# Side-chain replacements in a minibinder for a Lactobacillaceae regulator

The starting design was a 67-residue minibinder that laid its first helix against a mostly helical surface of the target, a putative transcriptional regulator from Lactobacillaceae.

Target sequence: MKNMSEVNEFRNEAYDQVVKIGKTLGNVSRLKILDNLVQSKKSVEELARAVGLSIGTTSKNLQLLKKVNLVKEEKEKNFVFYAIADQKVKQLLTLLIDISEENIPELKQLQKDLKKHNSNLISLSIPELRNKIKKEDIYIIDLRSKDEFDTGHLPGAHNIPFNKIDDEMNKLPRDREMVIYCRGRLCPYSDIVGNKLKMAGYNVQTFNNTVWEWQQAVEG

Starting binder: MNISKLRSKEDREFLIELLAVDGEEVIAEERAKGRSAEQVARILYKYLRQELNEKEALALTIKLMSQ

The predicted pose of the binder on its target:
């Protein structure tokens, strides 16, 4: 029979290993990197631009993430790309954001303030958007990059990256309800661009879940 | 199975590397606010003390501030 000292030693060592994942997730830069990689695989340079970090800082954070297998490296000839290592990591990120939204009042307030500054646009749930797609003639806009769109998008969506919306605004249909989406619940671009469209006279709502969340709920 | 052979030295090294990367970000952020070197060092030390003992936190503060 093993003594209690050996049991306690095992428990301490086991939780020390599990804590590595928690400590690695506990950084704003690494969370931003992970959220961007949910959208599509990316090079270090693409990630640095997407999250507003230097290439050096981005690379250091990617090495930490790689060491605990939250991301994987993919080589294509002379180019190196990073991707989320496993679907479970995407699930983990989704749950982290769910728990944070439910339990951190400051995050709820930040999201409410974003809505207030952007005309209190209605955000559709997955079931609500599903019903609208089936029953209504809506125009869906994907504000993400072309590469993210090509990796996967909502059914029938039109890709108009947020930095191109001003150039394309006059070409949008004025007689249809619009639904716009970007990178998910922590991305402000749906509300910001939605406000521009509303001020221009369009009928617009947002969808704040990720394409991956949509795919799990509807296709999985 | 003898679980006491798990590799805790490498785990400590990983923690220190993680804190070094995070510490560099703390330094950059606080310098961008216009803080003095002494203010940055104090903020960094306090941050590192959350996970490191006094000796470790002081050593890493000195290392990162000297870069």
């Amino acid at each position: 029979m093993k003594n209690m000292s050996e049991v306690n030693e095992f428990r301490n060592e086991a939780y020390d290993q599990v804590v590595k994942i928690g400590k690695t997730l506990g950084n704003v830069s690494r969370l931003k990197i992970l959220d961007n990689l949910v959208q599509s695989k990316k090079s270090v340079e693409e990630l640095a631009r997407a999250v507003g970090l230097s290439i050096g800082t981005t690379s250091k954070n990617l090495q930490l993430l790689k060491k605990v297998n939250l991301v994987k490296e993919e080589k294509e000839k002379n180019f190196v790309f990073y991707a989320i290592a496993d679907q479970k990591v995407k699930q983990l990120l989704t749950l982290l954001i769910d728990i944070s939204e439910e339990n951190i009042p400051e995050l709820k307030q930040l999201q409410k303030d974003l809505k207030k500054h952007n005309s209190n646009l209605i955000s559709l749930s997955i079931p609500e958007l599903r019903n609208k797609i089936k029953k209504e003639d809506i125009y869906i806009i994907d504000l993400r990059s072309k590469d993210e769109f090509d990796t996967g998008h909502l059914p029938g969506a039109h890709n108009i990256p947020f930095n191109k919306i001003d150039d394309e605004m006059n070409k949008l249909p004025r007689d249809r309800e619009m639904v716009i989406y970007c990178r998910g619940r922590l991305c402000p671009y749906s509300d910001i661009v939605g406000n521009k469209l509303k001020m221009a006279g369009y009928n617009v709502q947002t969808f704040n879940n990720t394409v991956w969340e949509w795919q799990q709920a509807v296709e999985g | 199975m003898n679980i006491s052979k798990l590799r805790s030295k490498e785990d400590r090294e990983f923690l220190i590397e993680l804190l070094a990367v995070d510490g560099e970000e703390v330094i950059a952020e606080e310098r961008a606010k216009g803080r003095s070197a002494e203010q940055v060092a104090r903020i960094l030390y306090k941050y590192l003390r959350q996970e490191l003992n006094e000796k470790e936190a002081l050593a890493l503060t000195i290392k990162l501030m000297s870069q």

Along that helix, binder F14, L15, L18 and V21 covered a patch formed by target T24, L64, V68 and several lysines. Around them, binder D11, E17, D22 and E24, with E51 from the second helix, paired with positive target side chains, while binder E25 hydrogen-bonded to a polar cluster. All structures and binding changes described here were computed, and none was measured experimentally.

Each variant was made from the best binder so far, called the parent sequence, and compared with it.

## 1. E17→D

Binder E17 lay against target L64 and formed a salt bridge with target K67. Shortening it left predicted binding essentially unchanged. Aspartate kept the bridge but lost the leucine contact, which suggests that this contact mattered little here. The replacement was not retained.

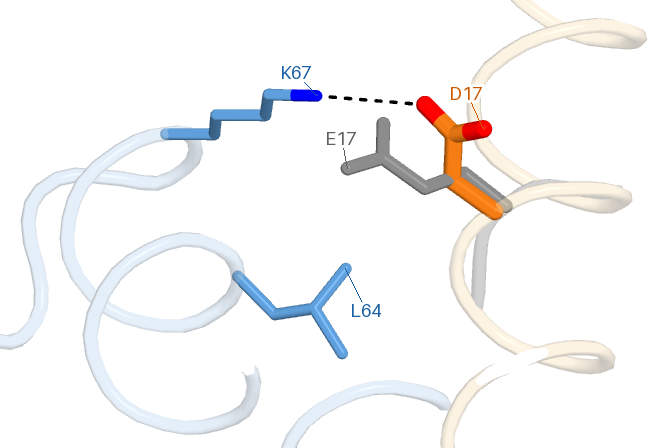
E17→D beside target L64 and K67, with the old side chain gray, the new one orange and target residues blue. These views use one predicted model apiece and draw its polar contacts as dashes; the discussion ignores those that don't recur across predictions.

## 2. L6→F/E17→K/E25→I

Binder L6, in a loop, had no stable partner. E17 paired with target K67, and E25 touched target T57 while hydrogen-bonding to N27, S29 and N61. This variant was a far poorer predicted binder and could not be placed reliably. Charge repulsion at position 17 and lost hydrogen bonds at 25 were both plausible causes.

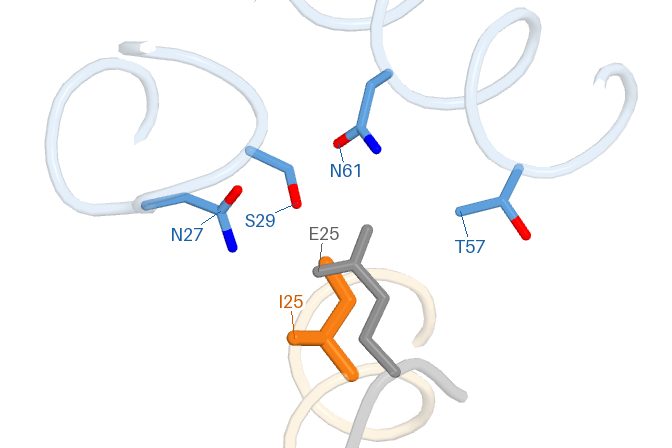
E25→I with target N27, S29, T57 and N61.

## 3. F14→W/D22→R/E24→K

Binder F14 sat among target K20, L64, K67 and V68, while D22 and E24 paired with target R30 and K60. The combination was computed to be strongly unfavorable, leaving the binding geometry uncertain. The charge reversals probably turned attraction into repulsion, although the bulkier ring may also have contributed.

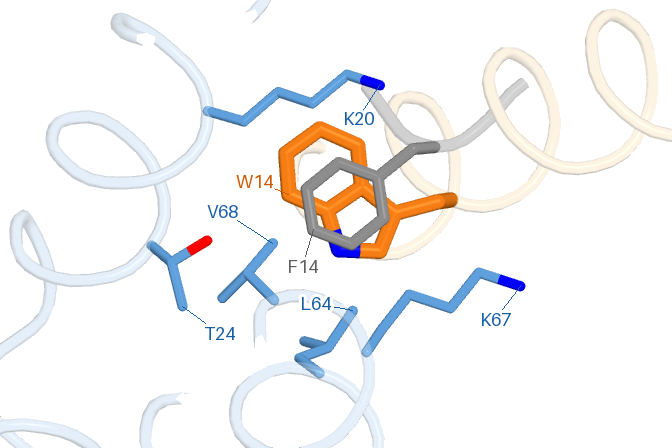
F14→W among target K20, T24, L64, K67 and V68.

## 4. L6→N/E17→L/L18→S

Binder L6 made no lasting contact, E17 met target L64 and K67, and L18 rested on target K23 and T24. Predicted binding was reduced. No dependable complex emerged, but losing a salt bridge together with a nonpolar side chain could account for the decline.

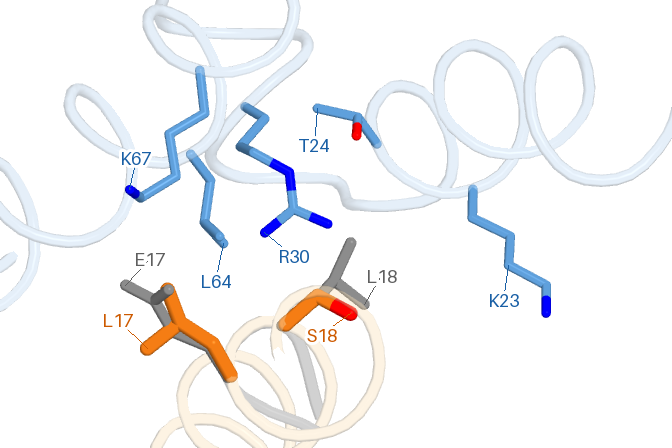
E17→L/L18→S near target K23, T24, R30, L64 and K67.

## 5. L18→K

Binder L18, against target K23 and T24, was now replaced alone. The change was predicted to be about neutral and was not kept. Lysine lay along target K23 and L64, with its charge near target R30. Its hydrocarbon stem may have supplied enough packing to offset that repulsion.

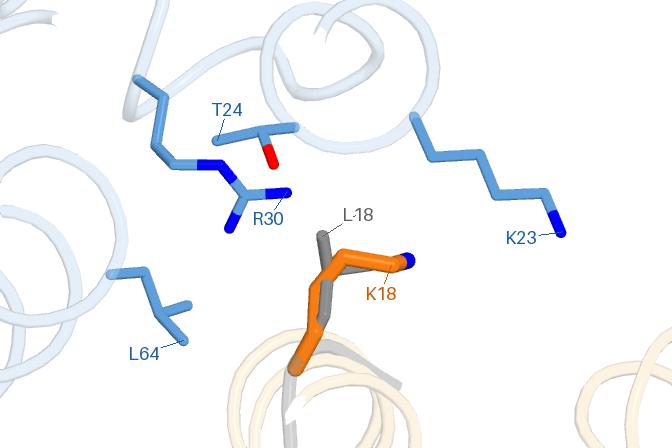
L18→K with target K23, T24, R30 and L64.

## 6. D11→L

Binder D11 hydrogen-bonded to target Q17 and lay against target K20, forming a salt bridge. With leucine, the modelled interaction got stronger. L11 nestled against target D16 and K20, and binder E10 picked up a bridge to K20. The likely benefit was added nonpolar packing while a neighbor took over the charge pairing. This variant became the parent sequence.

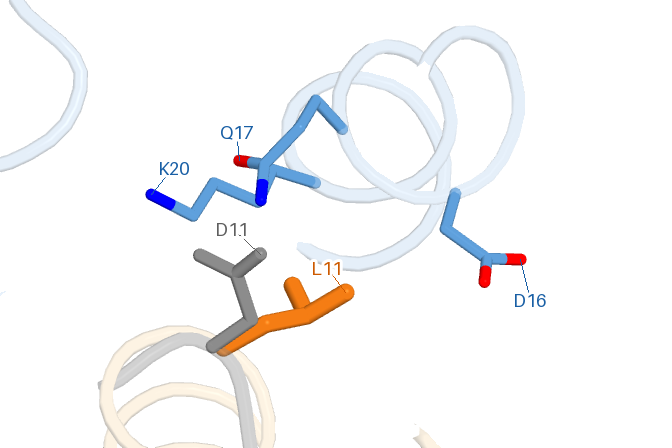
D11→L beside target D16, Q17 and K20.

## 7. L11→V/F14→Y/L18→V

In the parent sequence, binder L11 touched target D16 and K20, F14 occupied its site beside target L64 and V68, and L18 reached target K23, T24, R30 and L64. Predicted binding was improved, and all three replacements were carried forward.

V11 kept the same partners, whereas V18 touched only target L64. Y14 preserved the ring packing and added hydrogen bonds to target T24 and the backbone of L64. Elsewhere, binder R7 gained a backbone hydrogen bond with target D16, binder E10 bonded to target Q17, and binder E24 settled against target K60. The tyrosine hydroxyl offered an attractive explanation, but it was not tested alone.

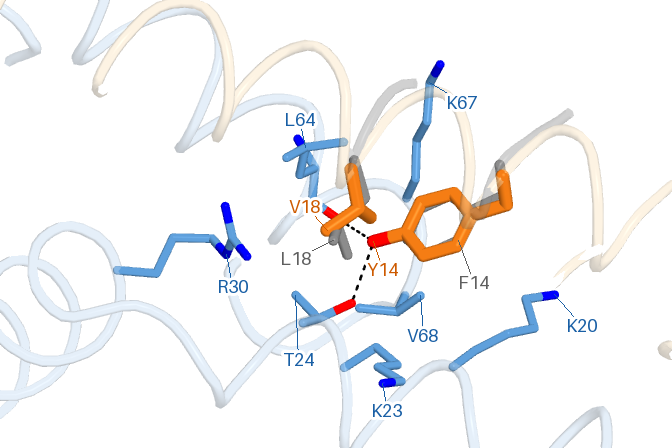
F14→Y/L18→V among target K20, K23, T24, R30, L64, K67 and V68.

## 8. L15→M/V21→E/D22→E

Binder L15 leaned on target K23, V21 on target K60 and L64, and D22 engaged target N27 and R30. These replacements were predicted to be severely deleterious, and the binder's position became uncertain. A carboxylate may have been costly in valine's nonpolar site, and the longer acid at 22 may have fitted poorly.

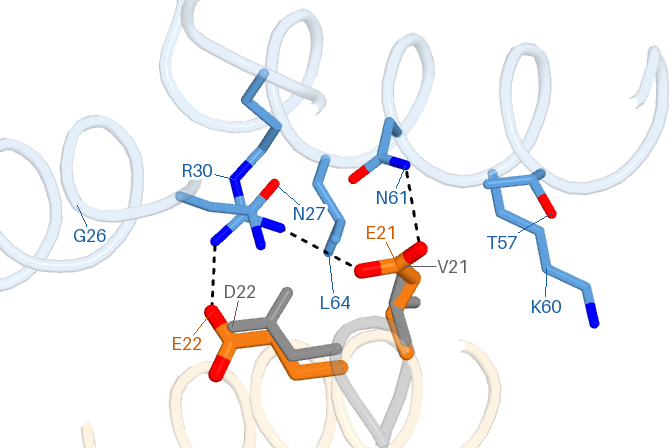
V21→E/D22→E near target N27, R30, K60 and L64.

## 9. Y14→E/D22→S/E25→S

Binder Y14 filled the site by target T24 and L64, while D22 and E25 bonded to the polar cluster around target N27. The modelled interaction got much weaker, with no trustworthy arrangement of the two chains. Removing the ring and shortening both acids probably stripped away packing and polar anchoring together.

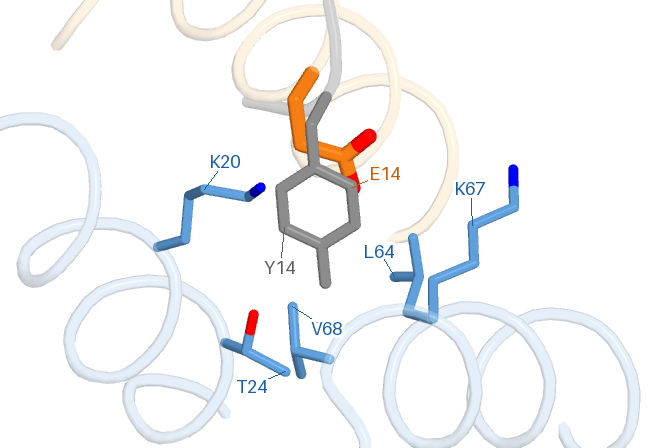
Y14→E, laid onto the parent sequence's pose, with target K20, T24, L64, K67 and V68.

## 10. E17→P

Binder E17 contacted target L64 and K67 from within the first helix. Proline there was computed to be highly unfavorable and gave no reliable complex. Lacking an amide hydrogen, it probably disturbed the helix as well as removing the salt bridge.

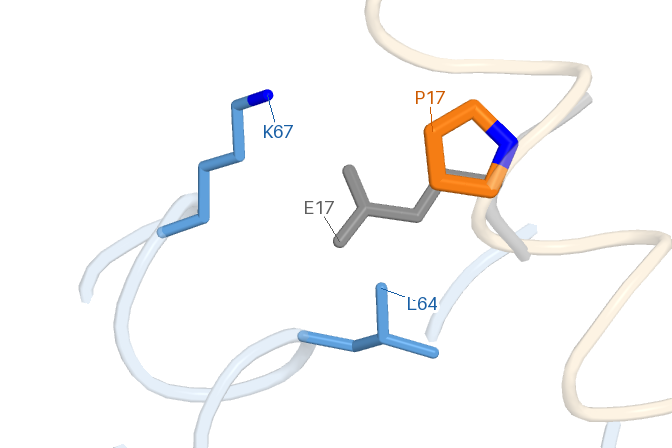
E17→P beside target L64 and K67.

## 11. S8→Y/V18→K/E25→Q

Binder loop residue S8 only grazed target D16 and Q17, V18 touched target L64, and E25 bonded to target N27, S29 and N61. Predicted binding was greatly reduced, and the new contacts could not be assigned. Lysine at 18 had been tolerated in variant 5, so the bulky tyrosine or the neutralized acid seemed likelier causes, though the parent sequence had since changed.

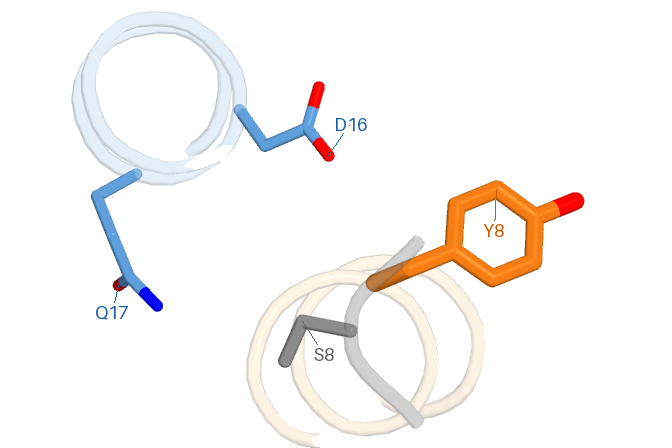
S8→Y, laid onto the parent sequence's pose, with target D16 and Q17.

## 12. D22→Q/E24→Q/E51→D

Binder D22, E24 and E51 formed salt bridges with target R30, K60 and K23, respectively. The result was a much poorer predicted binder. D51 kept its bridge, but the glutamines offered their partners only hydrogen bonds, and Q22 touched target N27 without the former bond. Neutral amides apparently substituted poorly for acids on this positive surface, although the shorter D51 could have shared the blame.

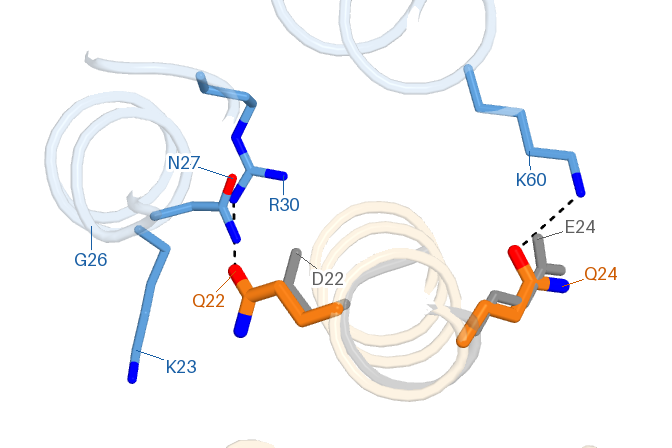
D22→Q/E24→Q with target K23, G26, N27, R30 and K60.

## 13. V11→D/Y14→W/D22→E

Binder V11 rested on target D16 and K20, Y14 bonded to target T24 and L64, and D22 engaged target N27 and R30. The modelled interaction got far weaker, and the binder shifted.

W14 touched only target K20 and K23. E22 held target R30 but lost N27, and D11 bonded to target Q17 and K20 while binder R7 and E10 lost their bonds. Tryptophan may have been too large for the tyrosine site, but this variant also restored the aspartate whose replacement had helped in variant 6.

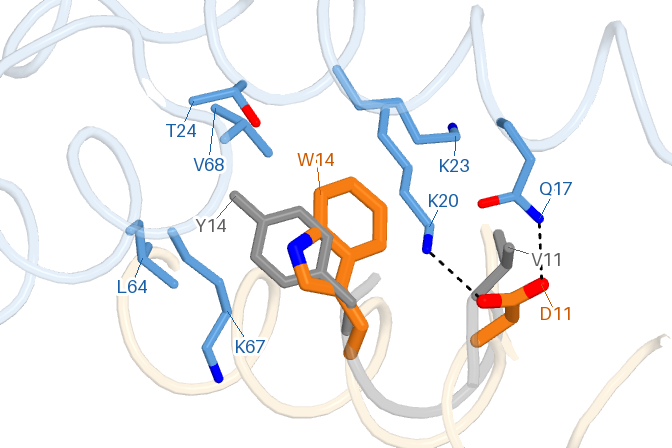
V11→D/Y14→W among target Q17, K20, K23, T24, L64, K67 and V68.

## 14. R7→K/Y14→F/E17→F

Binder R7 had a backbone hydrogen bond with target D16, Y14 bonded to target T24 and L64, and E17 paired with target K67. Together the replacements were predicted to be deleterious. K7 formed salt bridges with target E9 and E13, and both phenylalanines lay against target L64 and K67. Losing the hydroxyl's bonds and the bridge at 17 probably outweighed any gains.

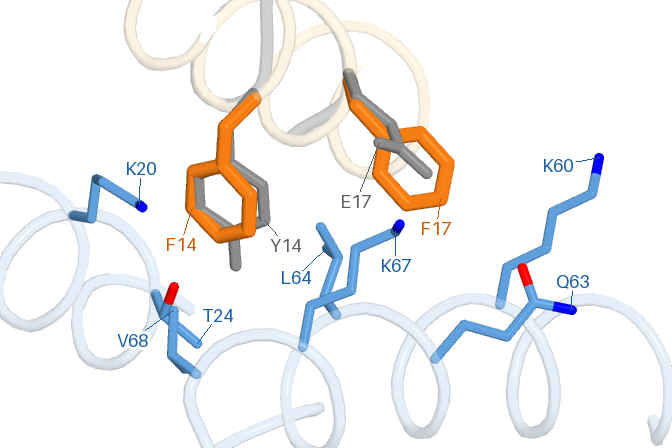
Y14→F/E17→F near target K20, T24, L64, K67 and V68.

## 15. R7→K/L15→S/E17→D

Binder R7 bonded to target D16, L15 covered target K23, and E17 met target L64 and K67. This set was computed to be unfavorable. K7 kept just the backbone bond, S15 still touched target K23, and D17 kept its bridge but lost target L64. Since E17→D alone had been about neutral, reduced nonpolar surface at 15 was a plausible cause, though the contacts did not settle it.

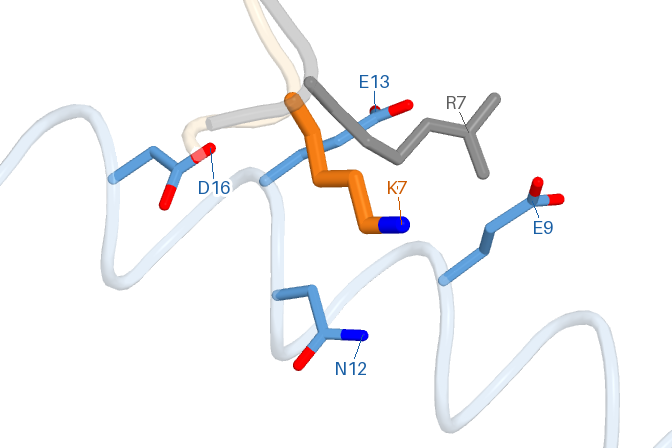
R7→K with target E9, N12, E13 and D16.

## 16. L6→I/R7→K/A20→I

In the parent sequence, binder loop residues L6 and R7 both contacted target D16, while A20 in the first helix had no regular target partner. The variant was a better predicted binder, and all three replacements were kept.

I6 stayed against target D16, and K7 traded the backbone bond for salt bridges to target E9 and E13. I20 gained no stable target contact, and binder E24 retained only its salt bridge with target K60. The new charge pairs may have helped, but they had also appeared in variant 14, and either isoleucine could have contributed in ways the contacts did not reveal.

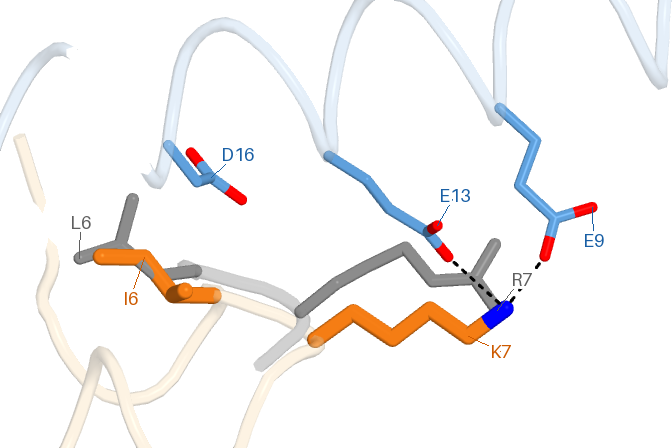
L6→I/R7→K beside target E9, E13 and D16.

## What the target wants from a binder

Variant 16 was the best design overall and a far better predicted binder than the start, differing by L6→I/R7→K/D11→V/F14→Y/L18→V/A20→I. Its interface was modelled with confidence.

Final binder: MNISKIKSKEVREYLIEVLIVDGEEVIAEERAKGRSAEQVARILYKYLRQELNEKEALALTIKLMSQ

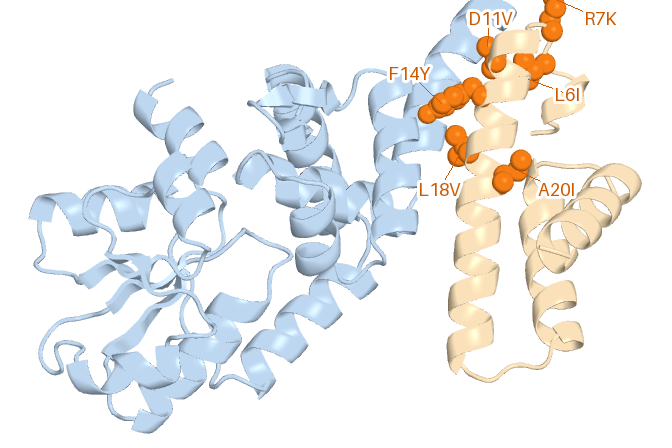
The final complex, with the target pale blue, the binder pale orange and side chains that differ from the start as orange spheres.

The predictions favored an intact first helix with a nonpolar center. At binder position 14, they preferred designs with tyrosine, which both packed and hydrogen-bonded by target T24 and L64. Aliphatic residues suited binder positions 11, 15, 18 and 21, with the clearest evidence at 11 and some tolerance at 18.

Around that center, they favored complementary charges: binder E10, E17, D22, E24 and E51 facing target K20, K67, R30, K60 and K23, respectively. Binder E25 served the polar cluster of target N27, S29 and N61, and a lysine at binder position 7 could reach target E9 and E13.

The predictions argued directly against proline at binder position 17. From combined replacements only, they also disfavored reversing or removing the charges at 17, 22, 24 and 25, lengthening D22, placing tryptophan at 14, and putting an acid at 14 or 21.